# A nanobody interface with a universal stress protein

The target was a nucleotide-binding universal stress protein of the UspA family from Dehalogenimonas.

Target sequence: MNKFHTILVPVAGRPEDEDALEMACQLARLSGDVKVIVTNIISIDRSLPLDAEVESEIAKSEAILARFENLAKKFGYPIETNLLQARLVAPAIVDEAVEQKADAIVIGSAYKTRFGEFSLGDVVPYILQHAPCRVILNHRPASL

Starting nanobody, numbered sequentially along the chain: EVQLVESGGGLVQAGGSLRLSCVASGITISDSFLAWYRQPPGNERDWVATIFDDEPVYADSVKGRFTVSRDNAKNTLYLQMNSLEPEDTATYYCWDGLDYIWGQGTLVTVSS

Predicted structure:
Amino acid sequence: MNKFHTILVPVAGRPEDEDALEMACQLARLSGDVKVIVTNIISIDRSLPLDAEVESEIAKSEAILARFENLAKKFGYPIETNLLQARLVAPAIVDEAVEQKADAIVIGSAYKTRFGEFSLGDVVPYILQHAPCRVILNHRPASL
Amino acid sequence: EVQLVESGGGLVQAGGSLRLSCVASGITISDSFLAWYRQPPGNERDWVATIFDDEPVYADSVKGRFTVSRDNAKNTLYLQMNSLEPEDTATYYCWDGLDYIWGQGTLVTVSS
């Protein structure tokens, strides 16, 4: 039941991503045999080569990943970080889960609306539909 | 090659204290995530405490009773266990989270 070996945590630097990391570290820490991979995806515009190195975007991604390394210290579990470039964020997360042989994706979401109705945005539903493994959604409800 | 060797386990009465040691070789412990885990008889391993950069994190069940610390000069991790309860009976393991290396374990038995 609780036999995770590799957990993927996609992050964009939002507060709900920190909640997702905390959950992933708590799950991993139960056994100590679990690799936690924190991934940030840089979306590359089609006008650029996929391997384009946009300095400002790389710097932002590295800052996000460094902050999550520091958070992992507070949560008491080591993580691996990687920076990926892709045209589309959600398919890239699914592809990374396949590549890393992840047996869970832990993702954070927060309450938001779109056209006056509750929305999970585009990334979360895509992952839920296409993930090659279990998805654990840590949803931050409306704080009102 | 990373090696972790625990010592200090034994039989102790409830309410007593015990100090476990884990001597590391092949790593510099100041740069590692080091932890104590325990495996009660017939159960899965449970996390006890982690220390990185002299900042400890504890499981709720041991907060206020157990203290994790390290001595960098001796390359040794410690677990001071106070106010021991029968539920603390387990084999205690030292763990290095960067290399995923486990020690062989040291048995702690807490009698009522």

All structures and effects on binding described here were computed predictions, not measurements.

## The CDR2 and CDR3 loops

F52L, in CDR2, yielded a binder predicted to grip the target less firmly than its parent, the starting nanobody. Both phenylalanine and leucine lay against K73 in a target helix. Elsewhere, the binder's W95 moved its hydrogen bond from the target's G32 backbone to D33. These small differences did not clearly explain the loss, and F52 was retained.

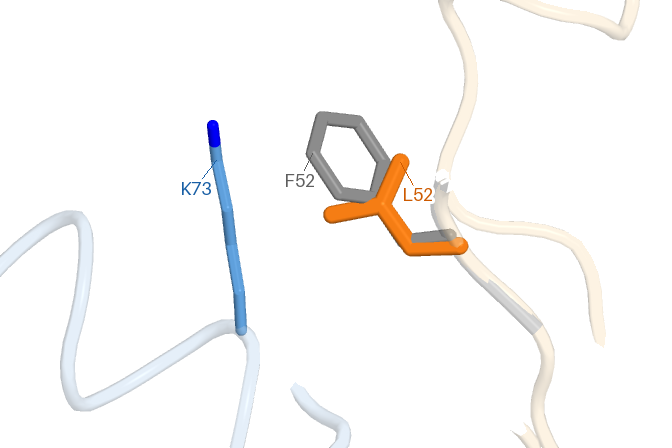
F52L beside target K73, with the old side chain in gray, the new one in orange and the target in blue. In every panel, a dashed line is a polar contact in that particular model; only those that persist from model to model count as bonds in the text.

The complex bearing T50N/G97A/Y100N was predicted to be far looser than the parent's, and the binder could not be placed reliably. In the parent, T50 of CDR2 and Y100 of CDR3 had hydrogen-bonded to the target backbone at G76 and V34, respectively, while G97 grazed target P78. Any of the three mutations could have been responsible.

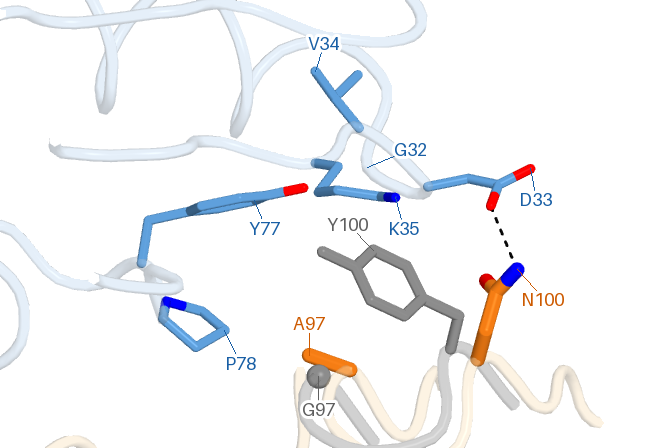
Y100N and G97A near target G32 to K35, Y77 and P78.

Once G97E was introduced, the modelled interaction weakened sharply, leaving no well-defined binding mode. Glutamate added a charged side chain where glycine had only brushed target P78. A carboxylate is costly to remove from water, and the nonpolar proline ring probably offered nothing in return.

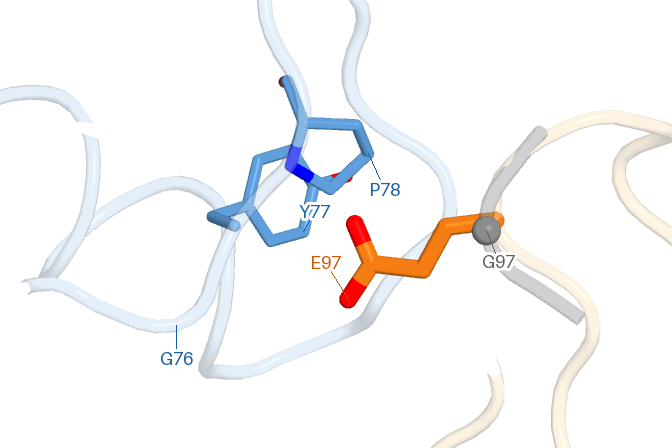
G97E laid onto the parent's pose, with target G76, Y77 and P78.

The CDR2 mutant D54S/P56I was predicted to outperform the parent and took its place. Neither position touched the target consistently, before or after. Their neighbors, however, now reached target K73: D53 formed a salt bridge with it and E55 rested against it. Meanwhile, the binder's Y100 lost its hold on target V34. Removing a charge and a constraining proline may have let CDR2 settle around the lysine, though the two effects were not separated.

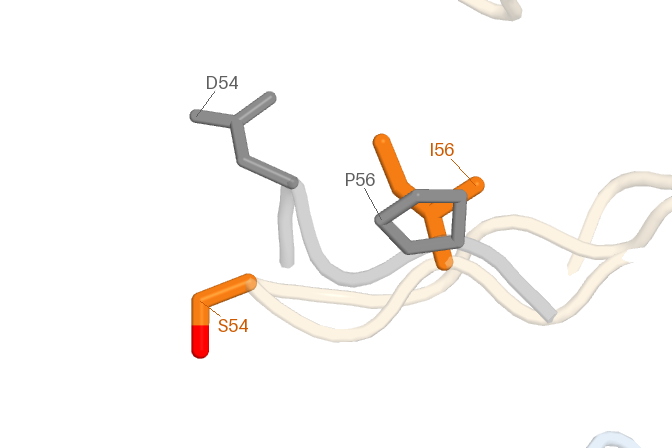
D54S and P56I, with no target residue near enough to be drawn.

## The surface around target G76 and P78

With V57Y in place, the target was expected to be engaged far worse than by the parent. Tyrosine kept valine's contact with target G76 and added a hydrogen bond to the K74 backbone. But the binder's T50 lost both its hydrogen bond and its packing at G76, and its F33 parted from target K73. The larger ring seemed to win its new bond by displacing more valuable neighbors.

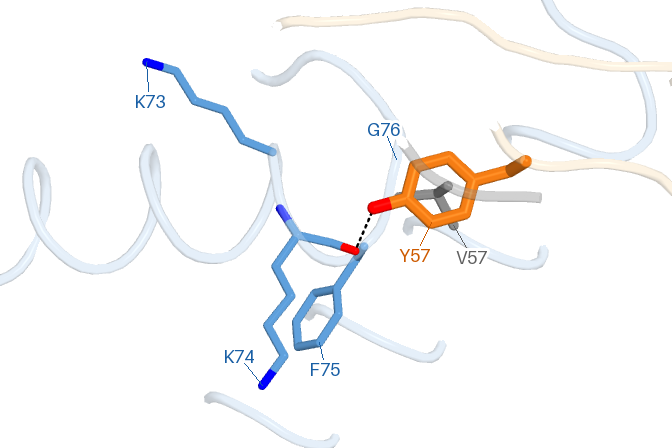
V57Y alongside target K73, K74, F75 and G76.

F33L, in CDR1, gave a binder with a weaker computed grip than the parent's. Phenylalanine had spanned target K73, G76, Y77 and P78, whereas leucine reached only Y77 and P78. The binder's V57 also slipped off G76. A broad, flat ring apparently covered this junction of helix and loop better than a shorter, branched side chain.

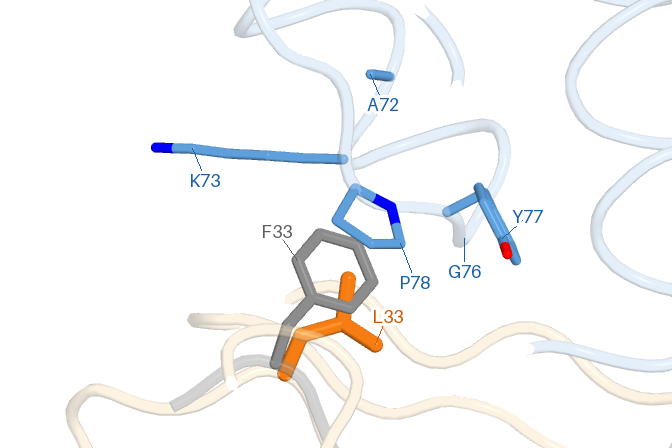
F33L facing target A72, K73 and G76 to P78.

The complex formed with F33Y/D53T/G97V was predicted to be much looser than the parent's, with no dependable arrangement of the partners. The mutations added a hydroxyl to the ring covering target G76 to P78, removed the charge paired with target K73, and put a branched side chain near P78. Their individual costs remained unknown.

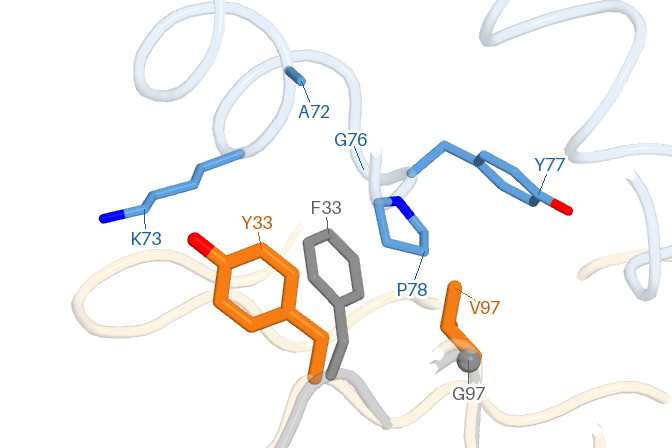
F33Y and G97V superimposed on the parent's pose, near target K73 and G76 to P78.

## The target loops at D33 and G76

After Y100F was introduced, the predicted interaction persisted essentially unaltered. Tyrosine had leaned on target D33, and phenylalanine spread over G32, D33 and V34. The binder's R45 gained a salt bridge to D33, while W95 and W102 shifted contacts from D33 to G32. The hydroxyl thus appeared dispensable, but its removal brought no advantage and was not carried forward.

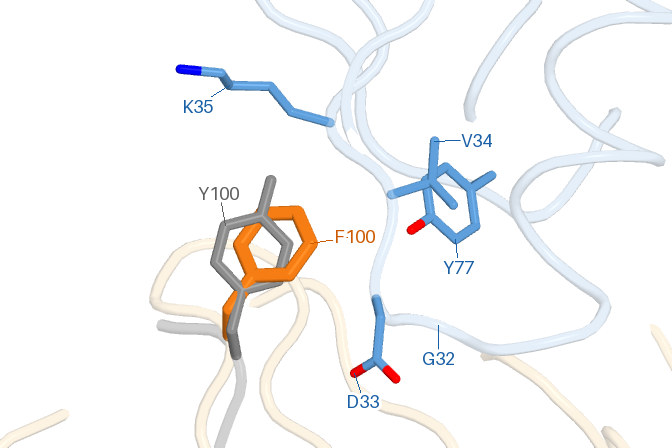
Y100F with target G32 to K35 and Y77.

T50Y was computed to underperform the parent by a wide margin, and no credible placement emerged. Threonine had sat against target G76 and hydrogen-bonded to its backbone. Because glycine lets a partner approach the main chain closely, there was probably too little room for an aromatic ring, whose hydroxyl would also lie much farther out.

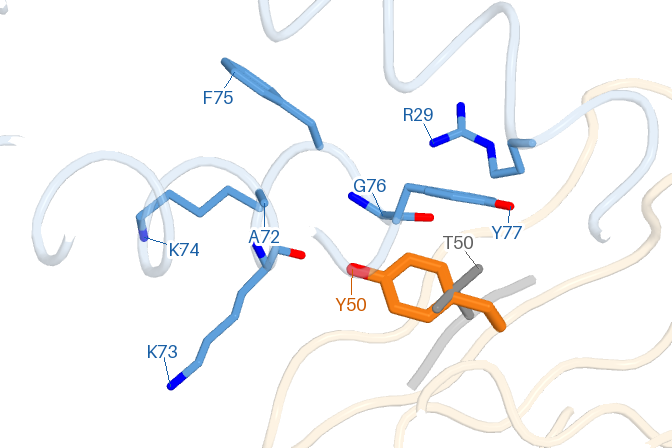
T50Y among target R29 and A72 to Y77.

With W95V/Y100E in place, predicted engagement was far worse than with the parent, and the binder's position became uncertain. W95 had covered target G32, Y77 and P78 and hydrogen-bonded to D33, bridging the two loops. Valine could hardly span that distance, and glutamate at 100 may have been repelled by target D33. Either could have contributed.

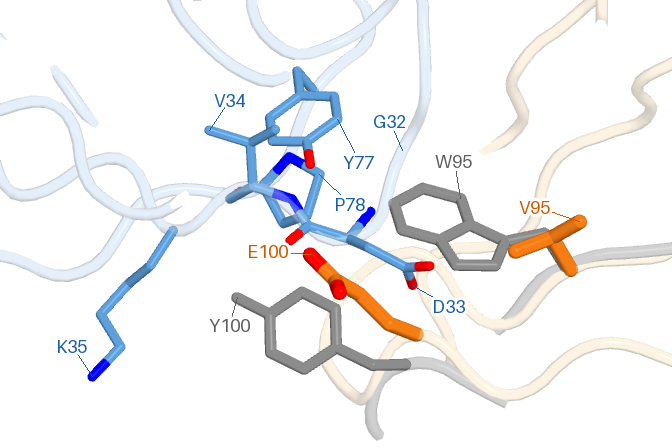
W95V and Y100E laid onto the parent's pose, with target G32 to K35, Y77 and P78.

T50S yielded a binder expected to grip more firmly than the parent, and it was carried forward. Serine preserved both the packing on target G76 and the hydrogen bond to its backbone, although the binder's F33 lost touch with target K73. No new contact explained the gain. Dropping threonine's methyl group may simply have eased the hydroxyl's fit in a close space.

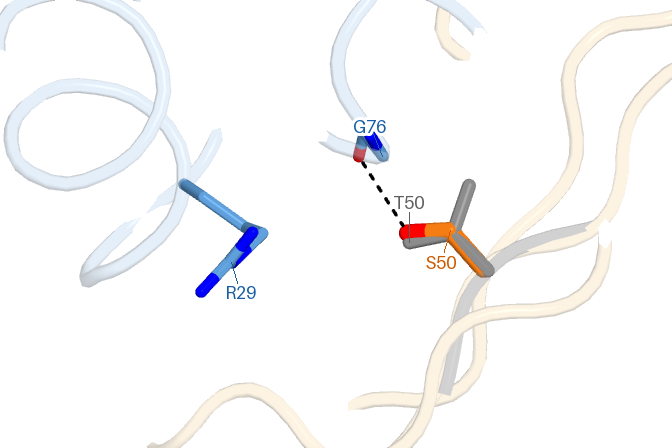
T50S next to target R29 and G76.

The complex bearing S50V/F52L was modelled as far looser than the new parent's and had no settled geometry. Valine resembles threonine in shape but lacks a hydroxyl to offer the backbone of target G76. That loss was a plausible cause, but F52L, opposite target K73, had already been unfavorable alone and may have shared the blame.

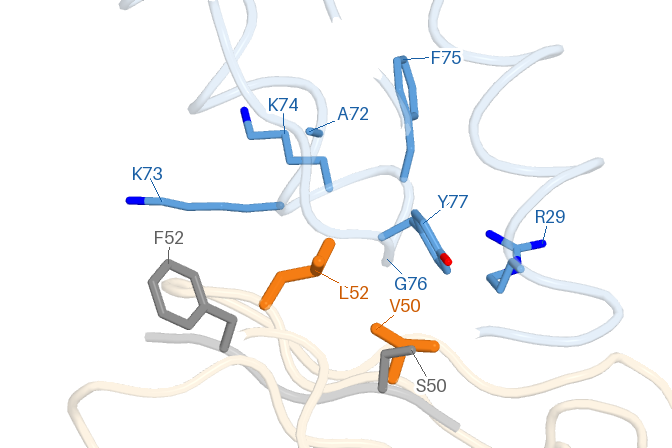
S50V and F52L overlaid on the parent's pose, with target R29 and A72 to Y77.

## The flanks at target K73 and P78

Once F52S/D99R/Y100K was introduced, the computed interaction strengthened, and this mutant became the parent. Serine still touched target K73, and the binder's F33 regained its contact there. In CDR3, position 99 made no lasting contact as either residue, and lysine at 100 only skimmed the target, as tyrosine had in the parent.

The more positive CDR3 may have suited the acidic target D33 nearby, although no new salt bridge appeared. A small polar residue at 52 may also have accommodated K73 in a way leucine had not. None of the three mutations could be credited individually.

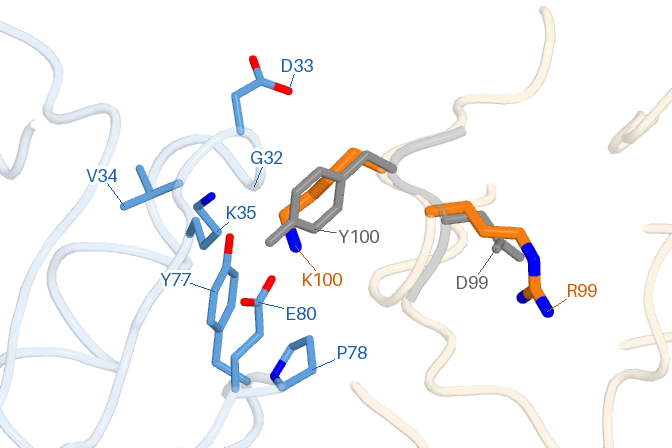
Y100K and D99R with target G32 to K35, Y77, P78 and E80.

F33L/S50R was predicted to fall far short of the parent, and the binder found no convincing site. Leucine had already proved a poorer cover for the target surface from K73 to P78. Arginine probably compounded this by putting a long, charged chain where serine had fitted against the target's G76 backbone.

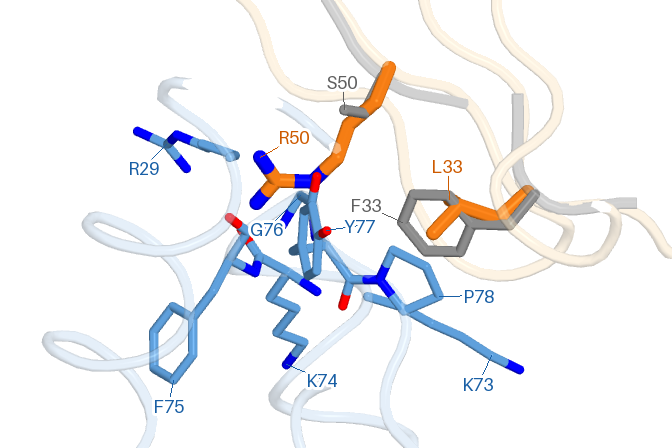
F33L and S50R laid onto the parent's pose, with target R29 and K73 to P78.

With G97F in place, the target was predicted to be engaged about as well as by the parent. Where glycine had scarcely met P78, phenylalanine lay across target G32, Y77 and P78. However, the binder's W95 gave up Y77 and P78, so one ring seemed to take over another's work. Position 97 could evidently accept bulk in this setting, but glycine was kept.

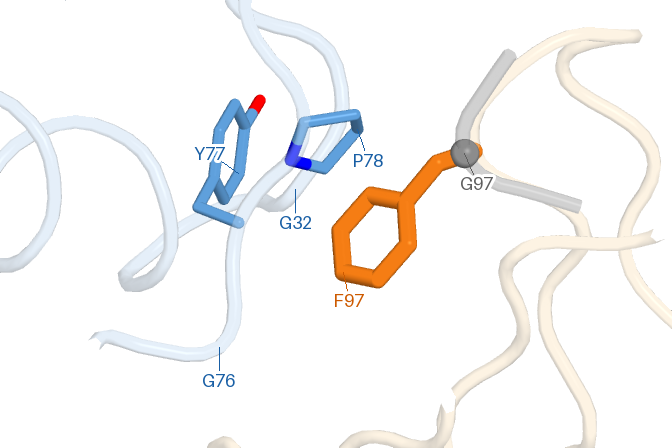
G97F beside target G32, G76, Y77 and P78.

F33M/W95I/K100W produced a binder whose modelled grip was much weaker than the parent's. Methionine kept phenylalanine's target contacts and added A72, and the tryptophan at 100 reached target K35 and P78. Isoleucine at 95, however, held none of the contacts that had linked the target loops. The binder shifted, and its framework residue Y37 left target R29 and S31 for P78, losing a backbone hydrogen bond. The new contacts apparently could not replace the original arrangement.

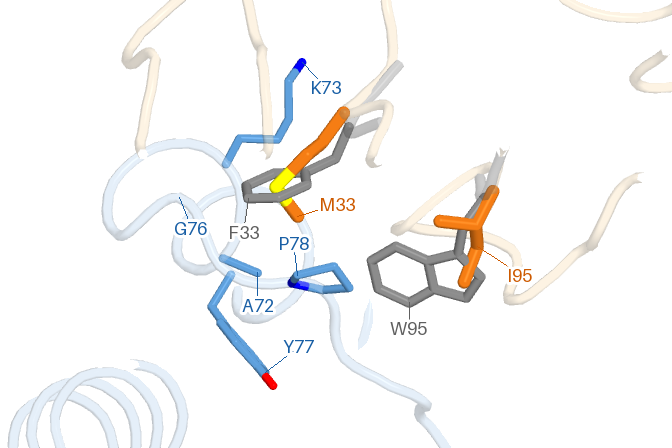
F33M and W95I near target A72, K73 and G76 to P78, with the parent laid onto the mutant's pose.

The complex formed with F33R/G97K/L98V was expected to be far looser than the parent's, and its geometry was unresolved. F33 had covered target K73 and G76 to P78, while G97 and L98 lay at the fringe of P78. Two positive side chains probably suited this largely uncharged patch poorly, especially with K73 at its edge, though no mutation was isolated.

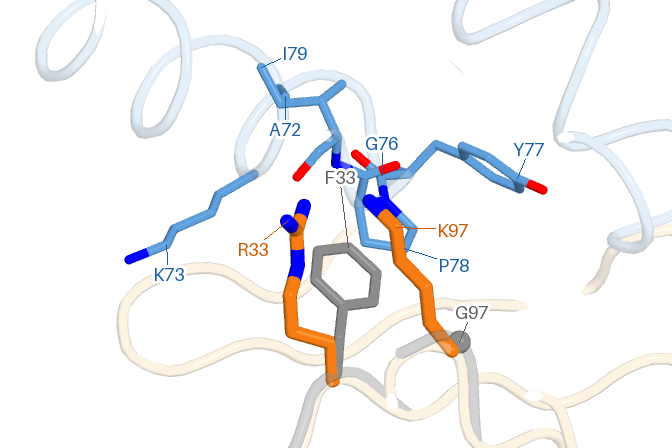
F33R and G97K overlaid on the parent's pose, with target A72, K73 and G76 to I79.

Once S50G/E55R/G97Y was introduced, the predicted interaction weakened greatly, and no trustworthy binding mode remained. Glycine removed the hydroxyl facing target G76, and arginine reversed the charge of a residue lying against target K73 and K74. Both were plausible liabilities. Tyrosine near target P78 may also have contributed, although phenylalanine had been tolerated there.

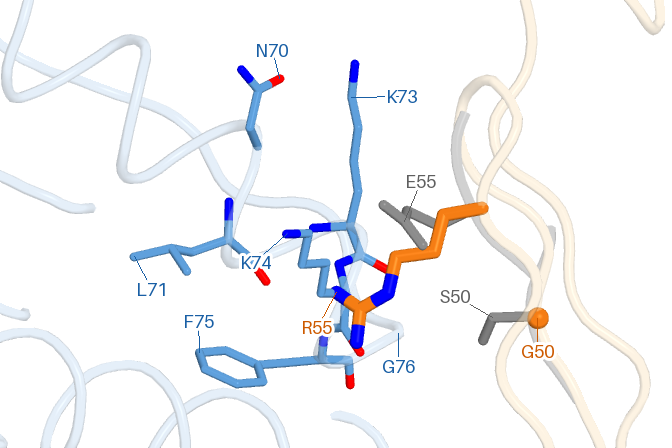
E55R and S50G laid onto the parent's pose, with target N70, L71 and K73 to G76.

## The whole interface

The best design carried T50S/F52S/D54S/P56I/D99R/Y100K. It had a confidently modelled interface and was predicted to bind far better than the starting nanobody.

Final sequence: EVQLVESGGGLVQAGGSLRLSCVASGITISDSFLAWYRQPPGNERDWVASISDSEIVYADSVKGRFTVSRDNAKNTLYLQMNSLEPEDTATYYCWDGLRKIWGQGTLVTVSS

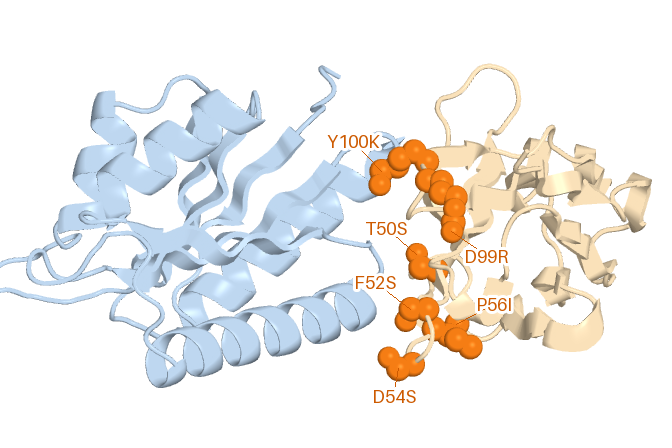
The final complex, with the target in pale blue, the binder in pale orange and side chains that differ from the start as orange spheres.

The predictions favored a binder that combined aromatic packing with hydrogen bonds to the target's backbone. The binder's F33 covered target K73 and G76 to P78, and its W95 bridged target G32 with Y77 and P78. Position 50 did best with a small hydroxyl-bearing side chain against target G76, serine being preferred to threonine. In the framework, Y37 and W47 met target R29, and W102 hydrogen-bonded to target D33, but these three were never varied.

At the edges, the favored design placed acidic D53 and E55 by the target's K73 and K74, with a compact valine at 57. Binder positions 54 and 56 appeared to matter indirectly, perhaps through loop shape. Position 100 accepted tyrosine, phenylalanine or, together with S52 and R99, lysine.

The predictions disfavored tyrosine at binder positions 50 and 57, leucine at 33 and 52, and glutamate at 97. Combined mutants also argued, less directly, against shrinking W95, removing the hydroxyl at 50, or giving up the acidic residues facing the target's lysines. Added bulk brought no predicted benefit when its new contacts displaced existing ones.